Engineer: The target is a bacterial tautomerase: MAHEPELAGGQTMPYVNIKITREGATAQQKAELIKGVTELLVRVLDKTPATTFVVIDEVATEDWGVAGVPVKEFRQGIQQQSH

The starting design is a 64-residue minibinder: MIEINITDDNVEITLALFDDGTAVVISQRNRRPGRYRTVNVTFRIRRDGTDTTYRVRLRVPVPD

This is the structural model for those sequences.
Amino acid sequence: MAHEPELAGGQTMPYVNIKITREGATAQQKAELIKGVTELLVRVLDKTPATTFVVIDEVATEDWGVAGVPVKEFRQGIQQQSH
Amino acid sequence: MIEINITDDNVEITLALFDDGTAVVISQRNRRPGRYRTVNVTFRIRRDGTDTTYRVRLRVPVPD
């Protein structure tokens, strides 16, 4: 069941959320991410850049889990290889 | 580590980008019926003076 009508012309405003681990990303690196995903949506979803929303969230490494462990621990397991 | 969630009226796609250059579609919800096509996507992310190139196959709606 549709709950809201589309905008005039049938366009919606796409939304992109980017989560990155907090590891010192600069403002320029964040601007490059925003530009890059906006251009990606043009190429693959035919979206207009003027209507694309992008939000970046930085996440502390202890708040990011992979395979049941915090991401820093996960990285250590990859680098050290299994016994 | 990077997670990208893309939402529009046709599709919801979540990507995970790992530090070793691996990119994975971790989930996708197709919100409208219709045809989908596979596209190969490459993007480069520069962090701390290091470029990482990610390659991922996405399924995207075919335009009418």

Where does it sit?

Analyst: The binder's first strand pairs with the target strand running from Y15 to T21. Its fourth and fifth strands cover a hydrophobic helical surface formed by target L33, L40, V44 and L45, while binder D8 and D9 form salt bridges with target K47. These structures and all the binding effects are model predictions, so experiments might show something different.

Engineer: What happens with E3I+N10Q?

Analyst: Binder E3, in the first strand, forms a salt bridge with target K19 and rests against W64. Binder N10, in a loop, has no stable contact. The step is predicted to be helpful, and this becomes the parent sequence. I3 gives up the salt bridge but keeps the backbone hydrogen bond to K19 and the W64 contact. Binder Q10 grazes target K47, and binder F43 now meets target L40. A nonpolar side chain may suit the tryptophan better, though neither mutation is tested alone.

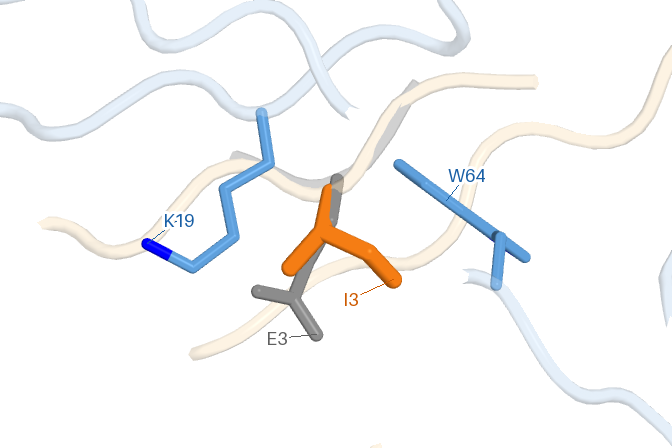
E3I beside target K19 and W64, with the old side chain gray, the new one orange and target residues blue. These views use one predicted model apiece and draw its polar contacts as dashes; only those that persist from model to model count as bonds in the text.

Engineer: And I4V+L58Y?

Analyst: Binder I4 lies against target I18, and L58, in the fifth strand, against target V44. This pair is expected to reduce affinity sharply and is dropped. No reliable bound arrangement emerges, so there are no new contacts to describe. Shrinking one hydrophobic side chain while enlarging another may spoil the fit.

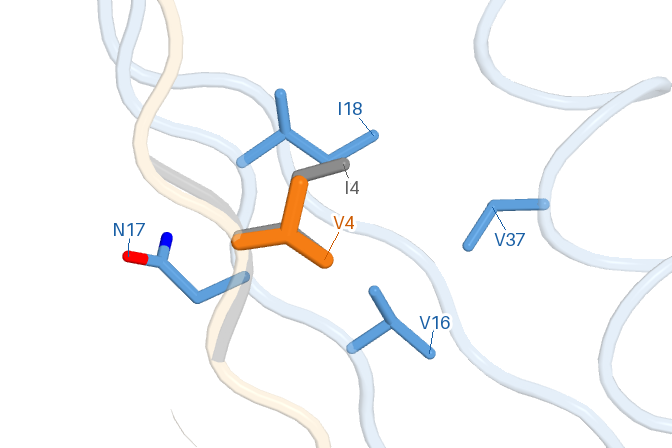
I4V with target V16, N17, I18 and V37.

Engineer: What about N5E?

Analyst: Binder N5 pairs with target N17 through the backbone. The mutation is predicted to be harmless but no improvement, so the parent sequence stays. E5 keeps that hydrogen bond and adds a salt bridge to target K19, while binder D8 loses its packing against target K47. The gain and loss may cancel.

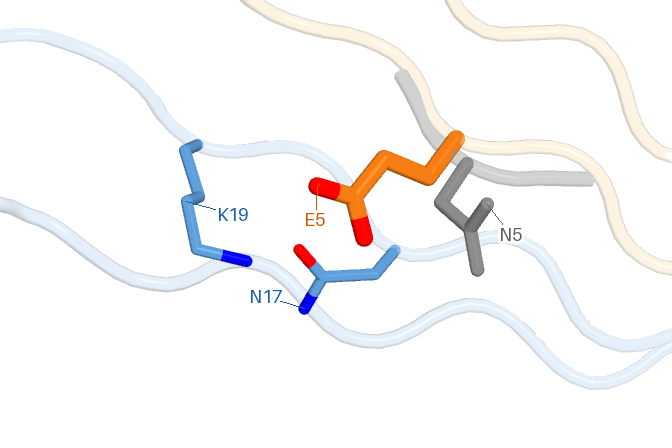
N5E with target N17 and K19.

Engineer: How does I2V+I45K fare?

Analyst: Binder I2 contacts target I20, and I45, in the fourth strand, contacts target L33. Predicted affinity is about the same, and neither mutation is kept. V2 still reaches I20, but K45 makes no lasting contact. Target V44 gains binder V39 as a partner and loses V60. The L33 contact appears dispensable in this setting.

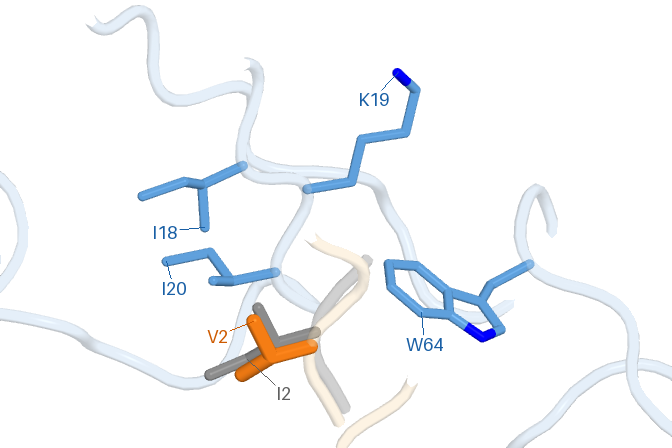
I2V with target I18, K19, I20 and W64.

Engineer: What does I3H+I4V do?

Analyst: These first-strand neighbors touch target W64 and I18, respectively. The step is predicted to be very harmful and is discarded. Both new residues keep their partners, and binder M1 gains target V71, but packing is lost between binder D8 and target K47 and between binder V11 and target L45. A more polar residue beside a smaller one may seat the strand less snugly. I4V recurs here, which casts suspicion on it without isolating it.

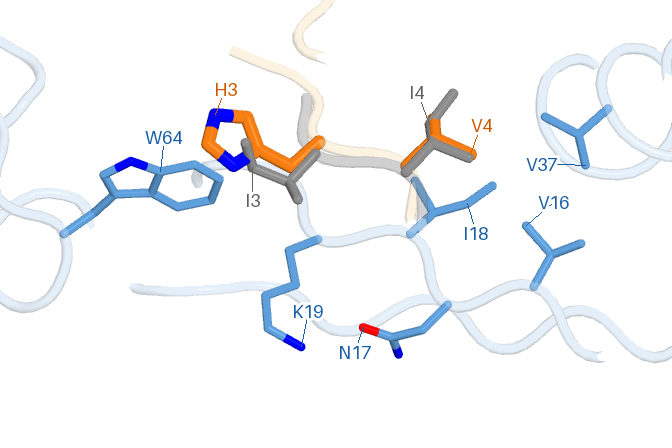
I3H+I4V with target V16, N17, I18, K19, V37 and W64.

Engineer: And M1A+R46A?

Analyst: Binder M1 hydrogen-bonds to target T21 and nestles against W64 and V66. Binder R46, in the fourth strand, only brushes target Q29 and E32. The pair is expected to reduce affinity, so the parent sequence stands. A1 retains T21 and W64 but loses V66, A46 remains peripheral, and binder V39 picks up target V44. Losing methionine's long nonpolar reach is a plausible cause, though R46A may contribute.

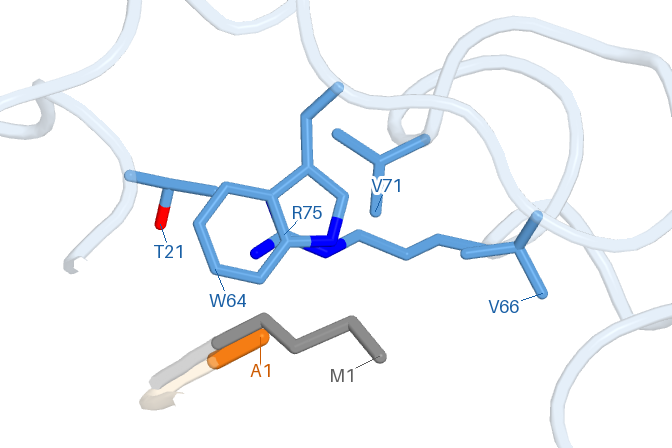
M1A with target T21, W64, V66, V71 and R75.

Engineer: What comes of D8A+L58R?

Analyst: Binder D8, in a loop, touches target P14 and pairs with the charge of K47, while binder L58 covers target V44. This step is predicted to be severely harmful and is not kept. The binder cannot be placed with confidence. Removing a salt bridge and putting a charge against a hydrophobic surface could each be costly.

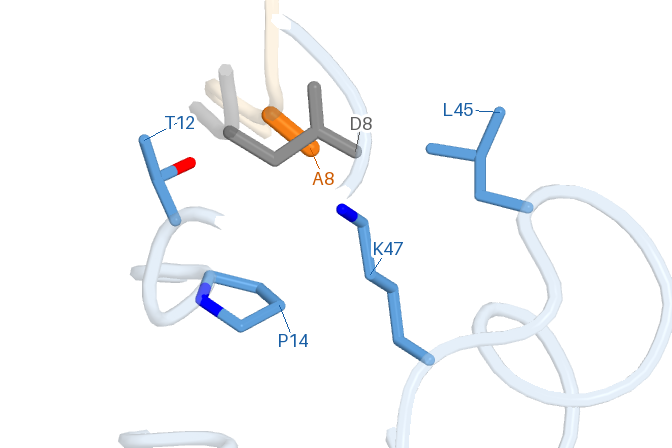
D8A with target T12, P14, L45 and K47.

Engineer: How about R46N+G49N?

Analyst: Binder R46 skims target Q29 and E32, and the binder's loop residue G49 skims Q29. The step is predicted to be harmless, with no gain to carry forward. Both asparagines stay just as marginal, which probably explains the indifference. Elsewhere, binder F18 meets target F74, and binder F43 leaves target L40.

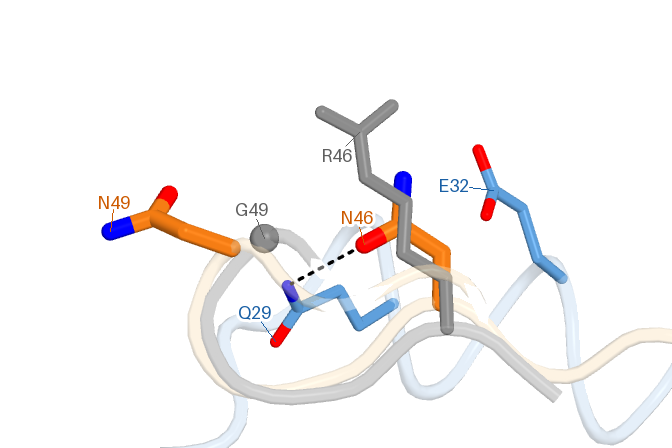
R46N+G49N with target Q29 and E32.

Engineer: And V41Y?

Analyst: Binder V41, in the fourth strand, sits on target L40 and V44. Expected affinity hardly moves, so valine stays. The tyrosine hydrogen-bonds to the backbone of target L40 and lies against L40 and R43. Binder V39 takes over target V44, and binder R46 gains a hydrogen bond to target Q29. There seems to be room for a ring, without a net reward.

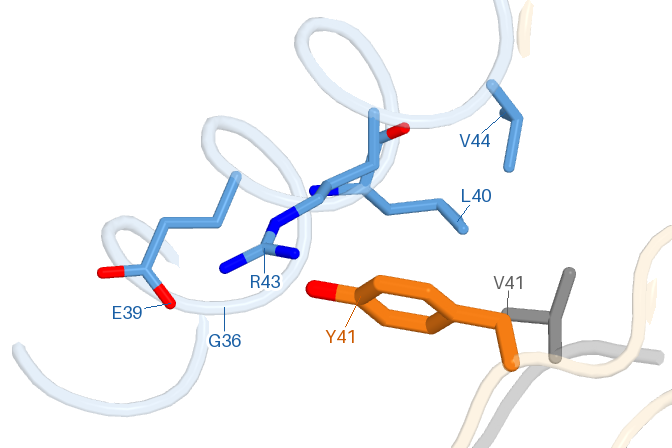
V41Y with target G36, E39, L40, R43 and V44.

Engineer: What happens with R47L?

Analyst: Binder R47, also in the fourth strand, hydrogen-bonds to the backbone of target T21. The mutation is expected to enhance affinity and joins the parent sequence. L47 settles against target I20, and binder D48 gains contact with target G24 and a backbone hydrogen bond to Q29, although binder F43 loses target L40. Leucine probably extends the hydrophobic cover over I20 and helps the adjoining loop approach.

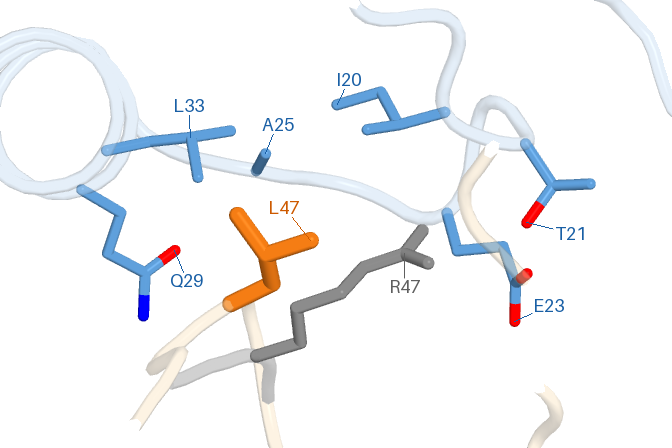
R47L with target I20, T21, E23, A25, Q29 and L33.

Engineer: What about N5S+D8N?

Analyst: Binder N5 has its backbone bond to target N17, and binder D8 its contacts with target P14 and K47. The step is predicted to be harmful and is set aside. S5 preserves the strand pairing, but N8 holds only P14. Binder M1 and F43 gain target F74 and L40, respectively, while binder D48 loses target G24. The missing salt bridge is the likeliest cause, though serine could share the blame.

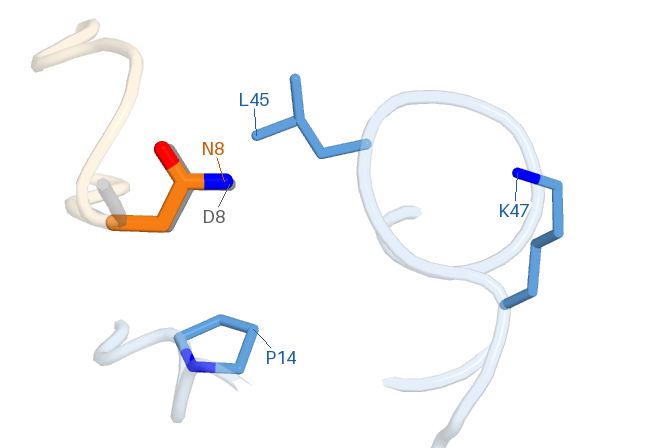
D8N with target P14, L45 and K47.

Engineer: And I45L?

Analyst: Binder I45 rests on target L33. The swap is expected to reduce affinity, so isoleucine remains. Leucine still touches L33, but binder L47 loses target I20, and binder D48 loses target G24 and Q29. The different branching may displace this neighboring segment. Lysine's earlier tolerance fits that reading, since that parent sequence lacks these contacts.

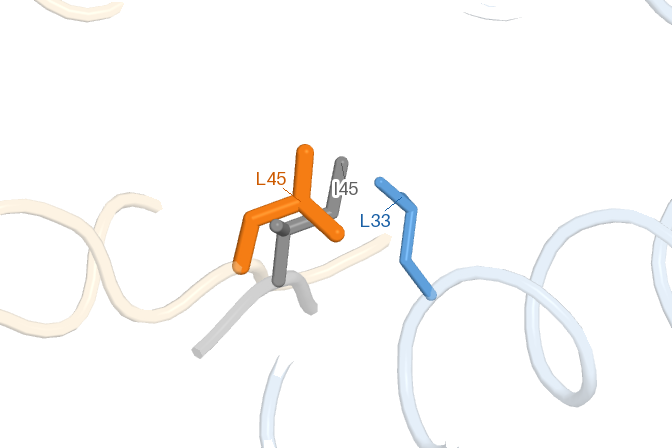
I45L with target L33.

Engineer: How does T7R+F43E turn out?

Analyst: Binder T7 pairs with the backbone of target Y15, and F43, in the fourth strand, has no persistent contact in the current parent sequence. Together the mutations are predicted to be helpful, and both are carried forward. R7 keeps the backbone bond, and binder E43 forms a salt bridge with target R43. That charge pair might contribute, but this step cannot separate the two mutations.

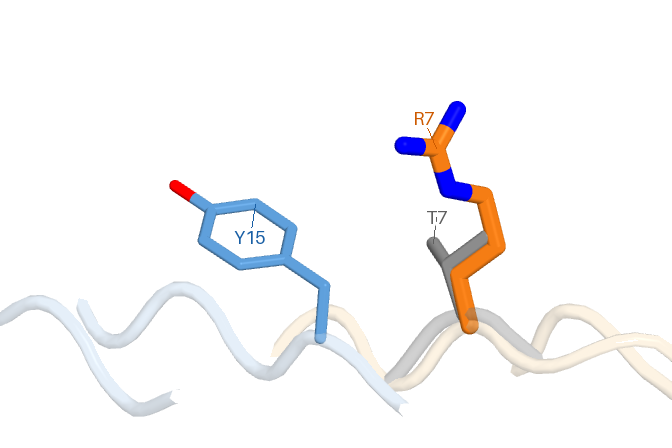
T7R with target Y15.

Engineer: What does E43K do?

Analyst: It replaces the binder's half of that salt bridge with target R43. The reversal is predicted to be harmless, and the parent sequence keeps glutamate. K43 only grazes target G36, while binder R7 and D8 gain packing against target Y15 and L45, respectively. The bridge therefore looks unnecessary, and the previous gain may owe more to R7 or to removing phenylalanine.

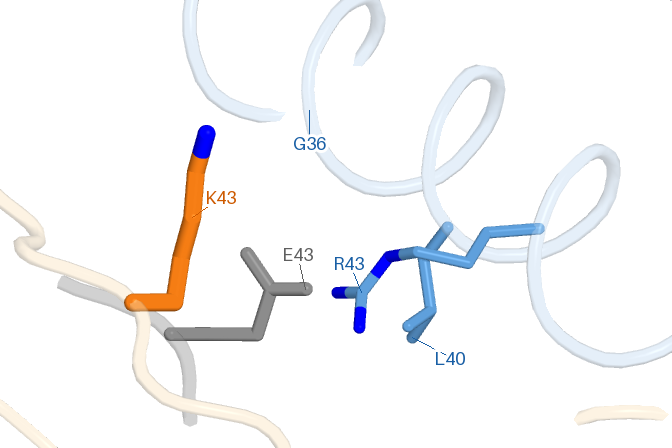
E43K with target G36, L40 and R43.

Engineer: And D8E?

Analyst: Binder D8 still touches target P14 and bridges to K47. Predicted affinity is essentially unchanged, so aspartate stays. E8 retains those interactions and reaches target L45, and binder R7 leans onto target Y15. Alongside the alanine and asparagine steps, this suggests that negative charge matters more here than length.

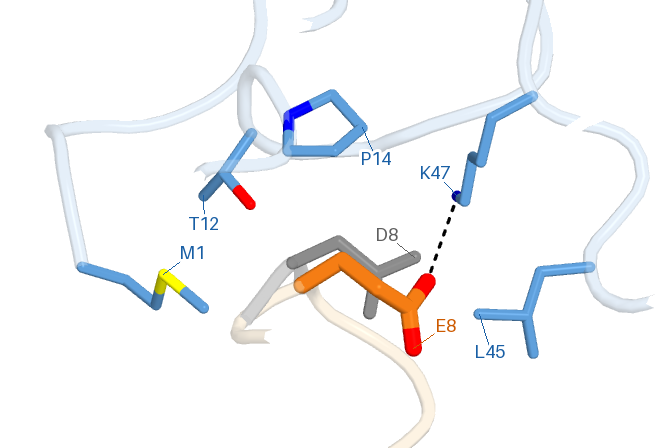
D8E with target M1, T12, P14, L45 and K47.

Engineer: What about M1H+I4F?

Analyst: Binder M1 engages target T21, W64 and V66, and binder I4 meets target I18. The pair is expected to reduce affinity greatly and is rejected. H1 loses a hydrogen bond to T21 and trades V66 for target V71. F4 reaches target L33 and V37 as well as I18, and binder R7 gains packing with target Y15. The phenyl ring may crowd the site despite its added contacts, or histidine may replace methionine poorly.

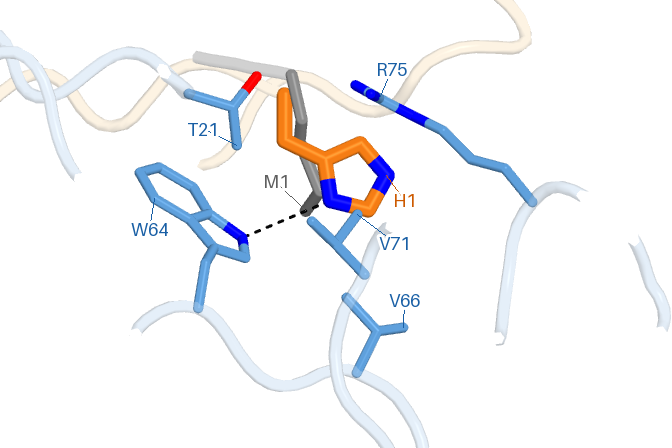
M1H with target T21, W64, V66, V71 and R75.

Engineer: Which design is best overall?

Analyst: The one carrying E3I+T7R+N10Q+F43E+R47L. Its interface is modelled with confidence, and it is predicted to bind far better than the start: MIIINIRDDQVEITLALFDDGTAVVISQRNRRPGRYRTVNVTERIRLDGTDTTYRVRLRVPVPD

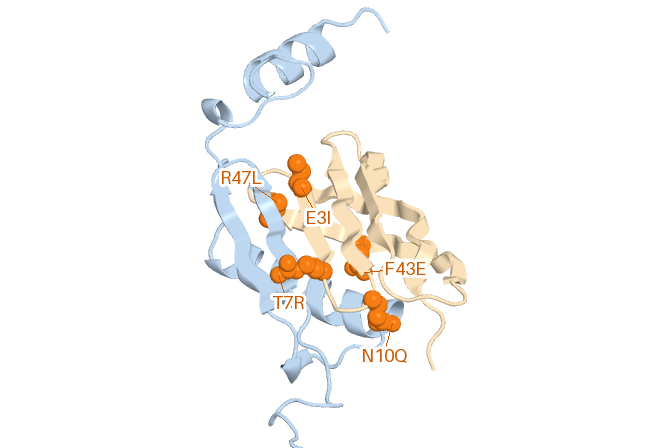
The final complex, with the target pale blue, the binder pale orange and side chains that differ from the start as orange spheres.

Engineer: So what does this target want from a binder?

Analyst: The predictions favor a first strand whose backbone pairs with target Y15 through T21, supported by nonpolar side chains. Binder M1 and I3 cover target W64, binder I4 meets target I18, and binder I6 meets target V16 and L41. They also favor an acid at binder position 8 facing target K47, and leucine at 47 against target I20, with isoleucine rather than leucine at 45. Binder positions 5, 41, 43, 46 and 49 allow some variation.

The changes to avoid are resizing binder I4, replacing M1, neutralizing D8, and putting a bulky polar or charged residue at 58, although each of those warnings comes from paired mutations. An extra salt bridge or hydrogen bond does not by itself ensure higher predicted affinity.